Biochemist: The target is a winged helix-turn-helix transcriptional regulator from Brevibacterium.

Target sequence: MTHPVRTHTHPGTDSHSHGVEESSGSADGLGHVDDLAAIERTAEVFKALATPSRLRILLVLSHGQSTVTNIVDITGLSQPLVSQHLKLLRGLHLVSVQRLGREAIYSLMDDHVAHIILDAMAHTTEPLEG

Starting nanobody, numbered sequentially: QVQLQESGGGLVQAGGSLRLSCAASGRTHYILTMGWFRQAPGKEREFVAAIMTQLGPTNYADSVKGRFTISRDNAKNTVYLQMNSLKPEDTAVYYCAAKALGGTSGRTLYWGQGTQVTVSS

This is the structural model for those sequences.
């Protein structure tokens, strides 16, 4: 169990011998509870993931890059809806696009997105105590 | 880590059928694709069939289309290769493979130990 936030004793106490460098408080690369900007950006990501059709699109992309047509074929969603979701996801830096000839090829921005989705799916589908 | 265990290989006469199984264990929720490769003596390992285990689509080498069918049982984390109309040229060691999402290092390909399939004339 980690305690990422320490309660500091306030005035009148000379127990400041444990000086932690504040500039590197999250040097471990992990989020910090007081980094409100990062928390807000993260909340925006989860808000975008809260739509089942967008989750389905992202699950397809977790398997590899794809075209709009292929996503439509796998998910059964309409092409305008898939395109609309992909535009939103690209604006949030969850997917990227590159052109290959006449095709727009979509990919997840990185494997972190795939891990979030697959872990969430695993959590919701794992059997409870048997 | 993902572990793969093949079974179902053996000796069969040409025209016959075999069903191979590959059971996956370990971190199976990260598996994206499972499939089969084969290697005949003196030849390179070649693709046979694959299935996107959570999405459903399948893919086959041209040499086995219409004769082999890959399927899955996600509750058992197992894929099957139904091999019909077997030919002597299908003789090979068949390897199960799984492509899985790894930790921070991307995608990892896991291999089973192989099961021998021998098709006699």
């Amino acid at each position: 169990m980690t305690h990422p936030v320490r309660t500091h004793t306030h005035p009148g106490t000379d127990s400041h011998s444990h000086g932690v460098e504040e500039s590197s408080g999250s040097a471990d690369g992990l989020g910090h509870v007081d980094d409100l900007a990062a928390i807000e950006r993260t909340a925006e990501v989860f808000k975008a993931l809260a739509t089942p059709s967008r989750l389905r699109i992202l699950l397809v992309l977790s398997h590899g890059q794809s075209t709009v047509t292929n996503i439509v074929d796998i998910t059964g969603l309409s092409q305008p809806l898939v395109s609309q979701h992909l535009k939103l996801l690209r604006g949030l830096h969850l997917v990227s696009v590159q052109r290959l000839g006449r095709e727009a090829i979509y990919s997840l921005m990185d494997d972190h997105v795939a891990h979030i989705i697959l872990d969430a799916m695993a959590h919701t589908t794992e059997p409870l105590e048997g | 880590q993902v572990q793969l265990q093949e079974s179902g290989g053996g000796l069969v006469q040409a025209g016959g059928s075999l069903r191979l199984s590959c059971a996956a264990s370990g971190r199976t929720h990260y598996i994206l694709t499972m499939g089969w490769f084969r290697q005949a003596p003196g030849k390179e390992r070649e693709f046979v069939a694959a299935i996107m285990t959570q999405l459903g689509p399948t893919n086959y080498a041209d040499s086995v289309k219409g004769r082999f069918t890959i399927s899955r049982d996600n509750a058992k984390n197992t894929v099957y290769l139904q091999m019909n109309s077997l030919k002597p040229e299908d003789t090979a060691v068949y390897y199960c493979a799984a492509k899985a999402l790894g930790g921070t290092s991307g995608r990892t390909l896991y291999w089973g130990q192989g099961t021998q399939v021998t098709v006699s004339s």

All structures and binding outcomes here are computed rather than measured.

What happens in the first trial, with the binder mutations Q54→L in CDR2 and G102→L in CDR3?

Structural biologist: The pair ranks higher and becomes the baseline. Q54 grazes target L59, H63 and L118, whereas leucine grazes L59, L118 and M121, a nonpolar patch that plausibly suits it better. Position 102 loses its backbone hydrogen bond to target H115, and binder Y30 loses contact with H115 too. However, binder H29 gains a hydrogen bond to target T125, and binder L32 reaches target L118.

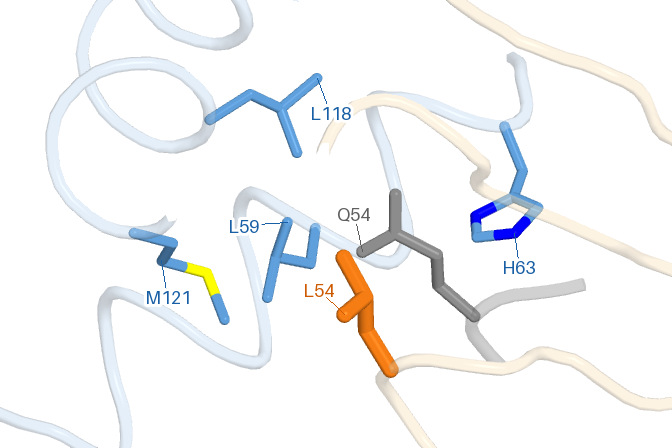
Q54→L beside target L59, H63, L118 and M121, with the old side chain gray, the new one orange and target residues blue. In every panel, a dashed line is a polar contact in that particular model; the text follows the consensus of the predictions, so the two can differ.

Biochemist: Next come A100→V and G103→S, both in CDR3.

Structural biologist: Predicted affinity is essentially unchanged, so neither is kept. Position 100 has no stable contact either way, and serine trades G103's backbone hydrogen bond to target H115 for a glancing touch. Binder K99 gains a bond to target H63's backbone while binder H29 leaves target T125, so gains and losses may cancel.

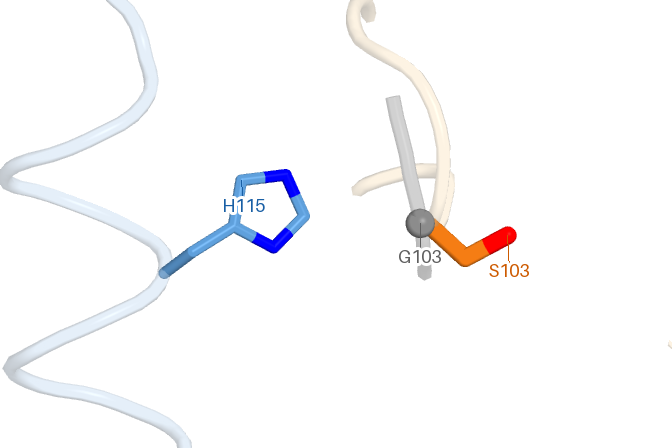
G103→S beside target H115.

Biochemist: And L32→N in CDR1 with L101→A in CDR3?

Structural biologist: They rank far lower, with no reliable binding arrangement. In the baseline, L32 rests against target S62, H63 and L118, and L101 against A114, H115 and L118. Polar asparagine and small alanine probably cannot replace that hydrophobic cover.

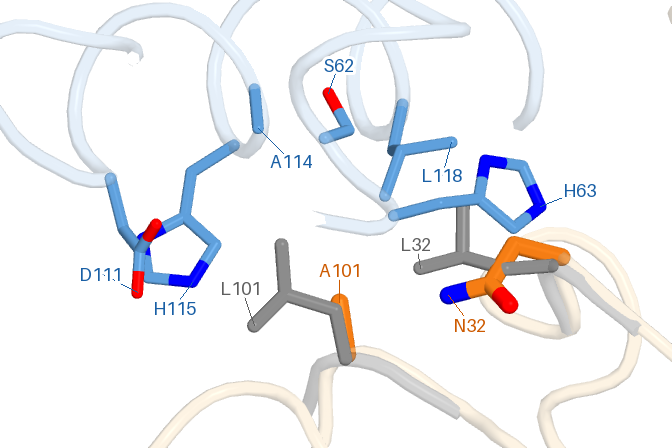
L32→N and L101→A overlaid on the earlier pose, near target S62, H63, H115 and L118.

Biochemist: What about T33→P in CDR1 and G106→P in CDR3?

Structural biologist: These are expected to hurt badly, and the binder's placement becomes uncertain. T33 only brushes target H63, and G106 brushes D111, so little direct contact is at stake. Proline restricts the backbone and lacks an amide hydrogen, which could distort either loop.

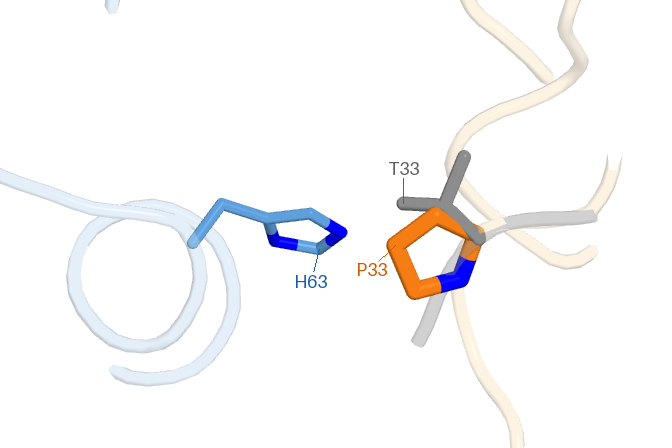
T33→P overlaid on the earlier pose, near target H63.

Biochemist: How do T53→V and P57→A fare in CDR2?

Structural biologist: They outperform the baseline in silico and are carried forward. Position 53 makes no lasting target contact before or after, and alanine sits against target I74 just as proline does. The contacts don't explain the gain.

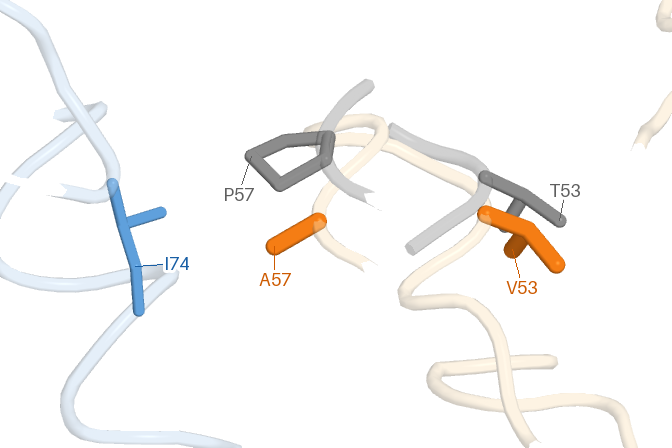
T53→V and P57→A with target I74.

Biochemist: Then L101→P and S105→R, in CDR3?

Structural biologist: Predicted affinity falls sharply, and no convincing complex emerges. L101 lies along target D111, A114, H115 and L118, a stretch of helix that proline probably cannot cover as well. S105 skims target D111, and although arginine could in principle pair with that acid, nothing here supports it.

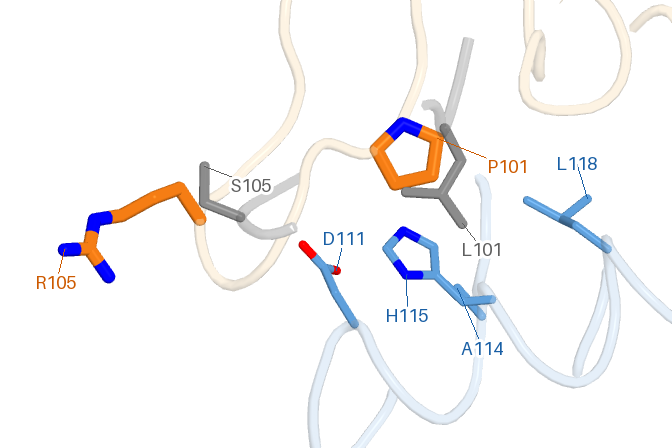
L101→P and S105→R near target D111, A114, H115 and L118.

Biochemist: What follows from H29→F in CDR1 and L55→M in CDR2?

Structural biologist: The variant ranks much lower. Phenylalanine gives up H29's contacts with target A122 and T125, including the hydrogen bond to T125. Methionine keeps L55's contacts with target L59 and V60 and adds H63 and I74. But the binder shifts, costing its L32 the packing against target S62 and H63, and its L54 the contact with M121. Extra contacts at one position can accompany losses elsewhere.

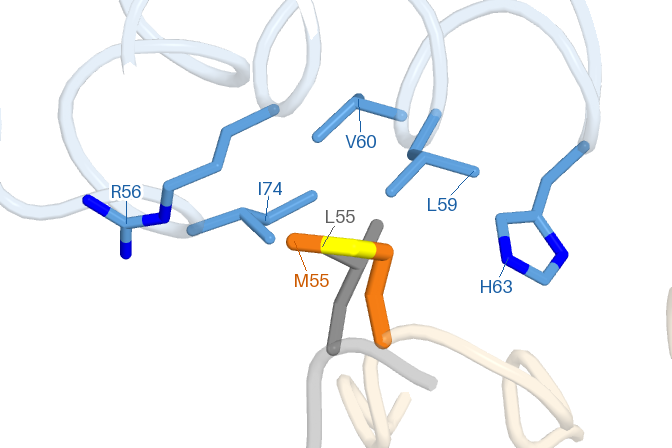
L55→M among target R56, L59, V60, H63 and I74.

Biochemist: Take Y30→L in CDR1 with M52→Q in CDR2.

Structural biologist: That underperforms heavily in silico, leaving the binding mode unresolved. Y30 lies against target L118 and D119 and hydrogen-bonds to D119, which a leucine side chain cannot do. M52 contacts target H63 and I74, where glutamine may be too polar.

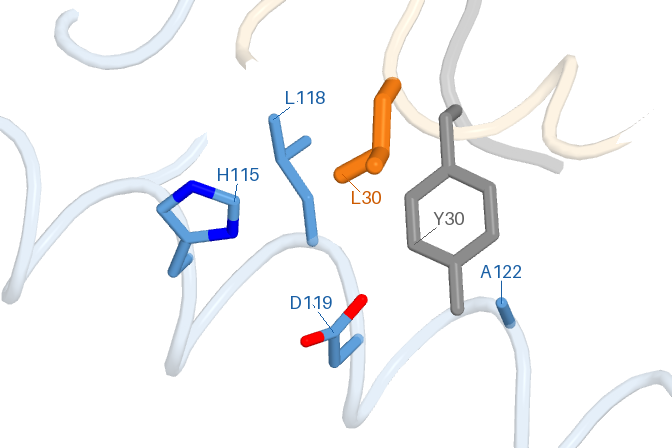
Y30→L near target H115, L118, D119 and A122.

Biochemist: And T33→Y in CDR1 with L55→T in CDR2?

Structural biologist: Those rank far below the baseline, without a trustworthy fit. Tyrosine adds considerable bulk where T33 just touches target H63. Threonine is shorter and more polar than L55, so it probably covers target L59 and V60 poorly.

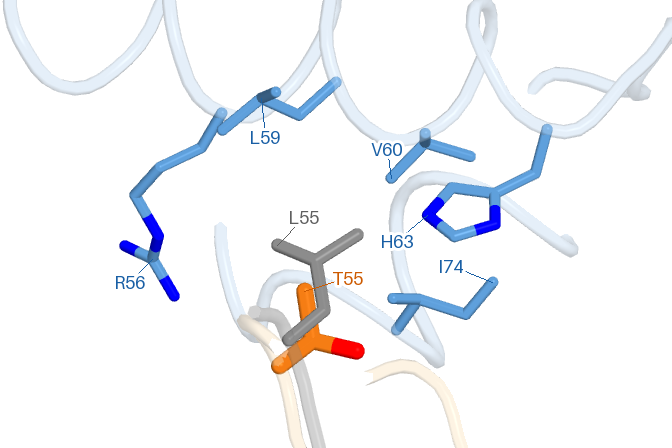
L55→T overlaid on the earlier pose, near target L59, V60 and H63.

Biochemist: The next trial pairs Y30→E in CDR1 with L54→F in CDR2.

Structural biologist: Predicted affinity drops steeply. Glutamate loses Y30's hydrogen bond to target D119 and only grazes L118, perhaps because D119 repels its negative charge. Phenylalanine extends L54's packing from target M121 to L59 and L118 as well, yet the pair still loses.

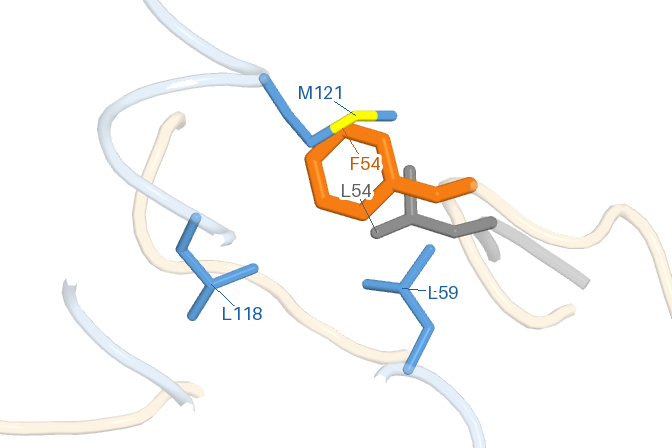
L54→F beside target L59, L118 and M121.

Biochemist: What about Y30→F in CDR1 and L101→F in CDR3?

Structural biologist: They are expected to hurt greatly, and no dependable arrangement appears. Position 30 keeps its ring but loses the hydroxyl that can bond to target D119. At 101, a ring may fit worse than leucine against target A114, H115 and L118. Either change could be responsible.

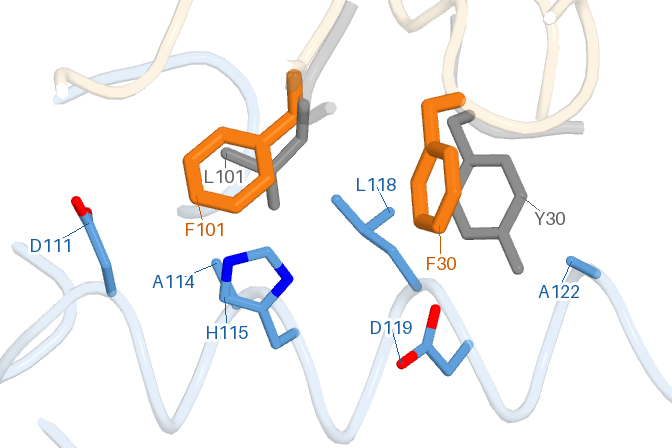
Y30→F and L101→F near target A114, H115, L118 and D119.

Biochemist: Now G103→S, S105→G and L109→D, all in CDR3.

Structural biologist: This set ranks higher and is the new baseline. Serine again loses G103's backbone bond to target H115, G105 lightly touches target D111 and H115, and position 109 stays out of steady contact. New backbone hydrogen bonds join binder L102 to target H115 and binder G106 to target D111. Glycine's flexibility may let the loop settle, though no mutation is tested alone.

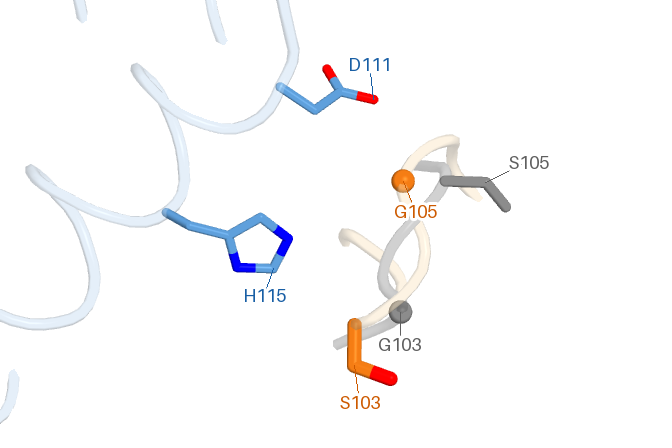
G103→S and S105→G beside target D111 and H115.

Biochemist: How about Y30→W in CDR1 with L55→Y in CDR2?

Structural biologist: Predicted affinity falls a long way, and the binder has no clear placement. Tryptophan may not reproduce Y30's bonding geometry with target D119, while tyrosine could crowd the spot where L55 meets target L59 and V60.

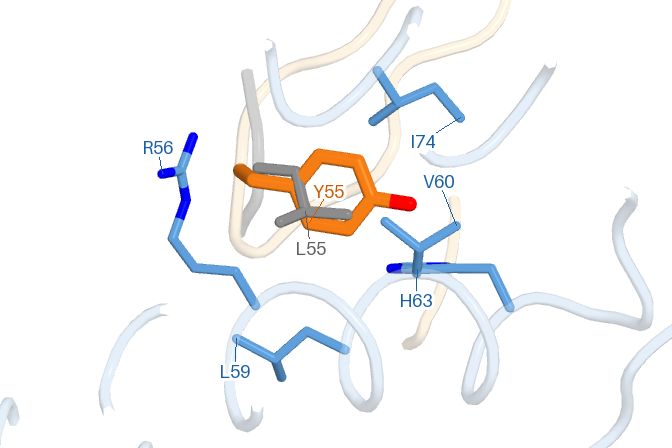
L55→Y among target R56, L59, V60, H63 and I74.

Biochemist: And L32→S in CDR1 with L54→D in CDR2?

Structural biologist: The combination ranks far lower and yields no credible complex. Serine removes much of the side chain that meets target S62, H63 and L118. Aspartate puts a charge where L54 touches target M121, and burying it there would probably be costly.

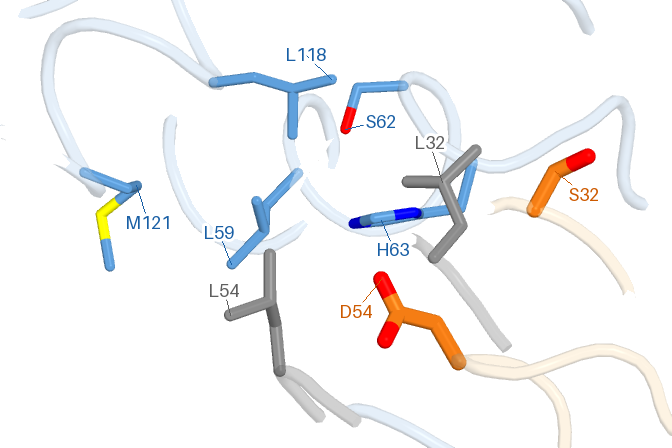
L32→S and L54→D near target S62, H63, L118 and M121.

Biochemist: What do L32→Y in CDR1 and G105→Q in CDR3 do?

Structural biologist: They underperform by a wide margin in silico. Tyrosine retains L32's backbone bond to target H63 and its packing with H63 and L118, but loses S62. Glutamine loses G105's light touch on target D111 and H115. The binder also moves, possibly to accommodate the ring, taking its Y30 from target L118 and D119 to A122 and breaking the bond to D119.

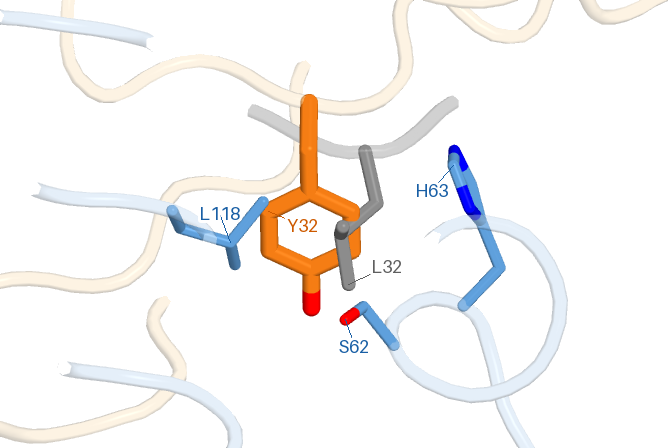
L32→Y beside target S62, H63 and L118.

Biochemist: And L54→F in CDR2, this time with G105→R in CDR3?

Structural biologist: That ranks lower. Phenylalanine again adds target L59 and L118 to M121, but arginine finds no stable partner. The backbone bonds from binder L102 to target H115 and binder G106 to target D111 disappear, suggesting that this loop shape prefers glycine at 105.

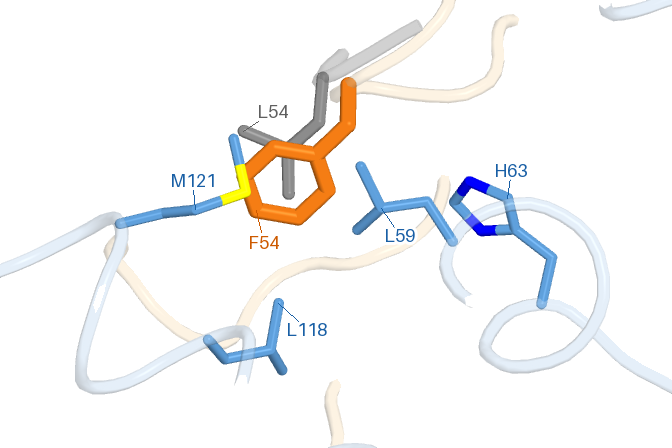
L54→F among target L59, H63, L118 and M121.

Biochemist: What about T33→L in CDR1, M52→N in CDR2 and L102→R in CDR3?

Structural biologist: Together they are expected to hurt severely, with no reliable structure for the complex. Leucine enlarges a residue that just brushes target H63, and asparagine shortens the nonpolar reach of M52 toward target H63 and I74. L102 bonds to target H115 through its backbone, so arginine's effect is harder to infer.

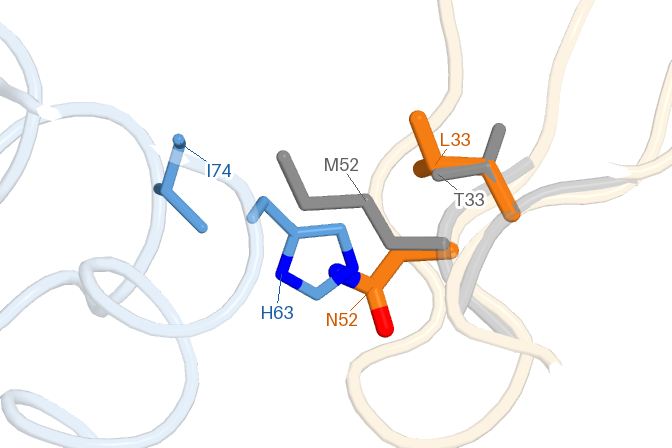
T33→L and M52→N overlaid on the earlier pose, near target H63 and I74.

Biochemist: Which design comes out best, and what does this target want?

Structural biologist: The best carries T53→V, Q54→L, P57→A, G102→L, G103→S, S105→G and L109→D. It ranks far above the start, with moderate confidence in its predicted interface.

Final sequence: QVQLQESGGGLVQAGGSLRLSCAASGRTHYILTMGWFRQAPGKEREFVAAIMVLLGATNYADSVKGRFTISRDNAKNTVYLQMNSLKPEDTAVYYCAAKALLSTGGRTDYWGQGTQVTVSS

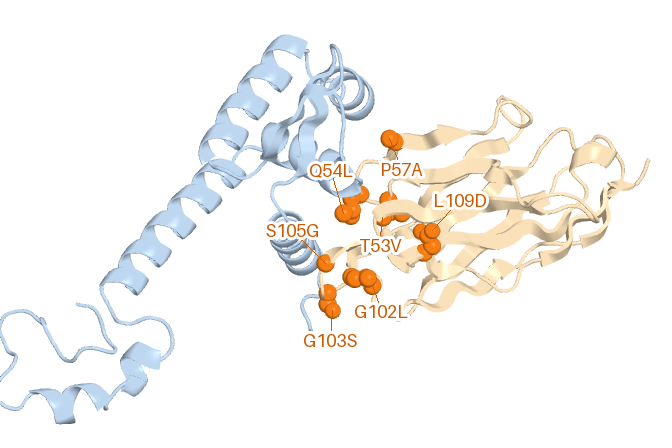
The final complex, with the target pale blue, the binder pale orange and side chains that differ from the start as orange spheres.

Structural biologist: Every trial combines mutations, so individual preferences are inferences. The predictions favor medium-sized nonpolar side chains against the target's helices: binder L32 at S62, H63 and L118, binder M52 at H63 and I74, binder L54 at M121, binder L55 at L59 and V60, and binder L101 along D111 to L118. Small binder A57 suffices beside target I74.

They also favor keeping the polar anchors: binder Y30 bonded to target D119, and binder R107 forming a salt bridge with target D111 and bonding to S62's backbone. Binder G105 appears to help the backbone at 102 and 106 reach target H115 and D111, and H29 and T33 are best retained in the binder.

What they disfavor is swapping those interface leucines for smaller, polar or aromatic residues, replacing Y30 or M52, putting long side chains at binder position 105, or introducing proline into the contacting part of CDR3.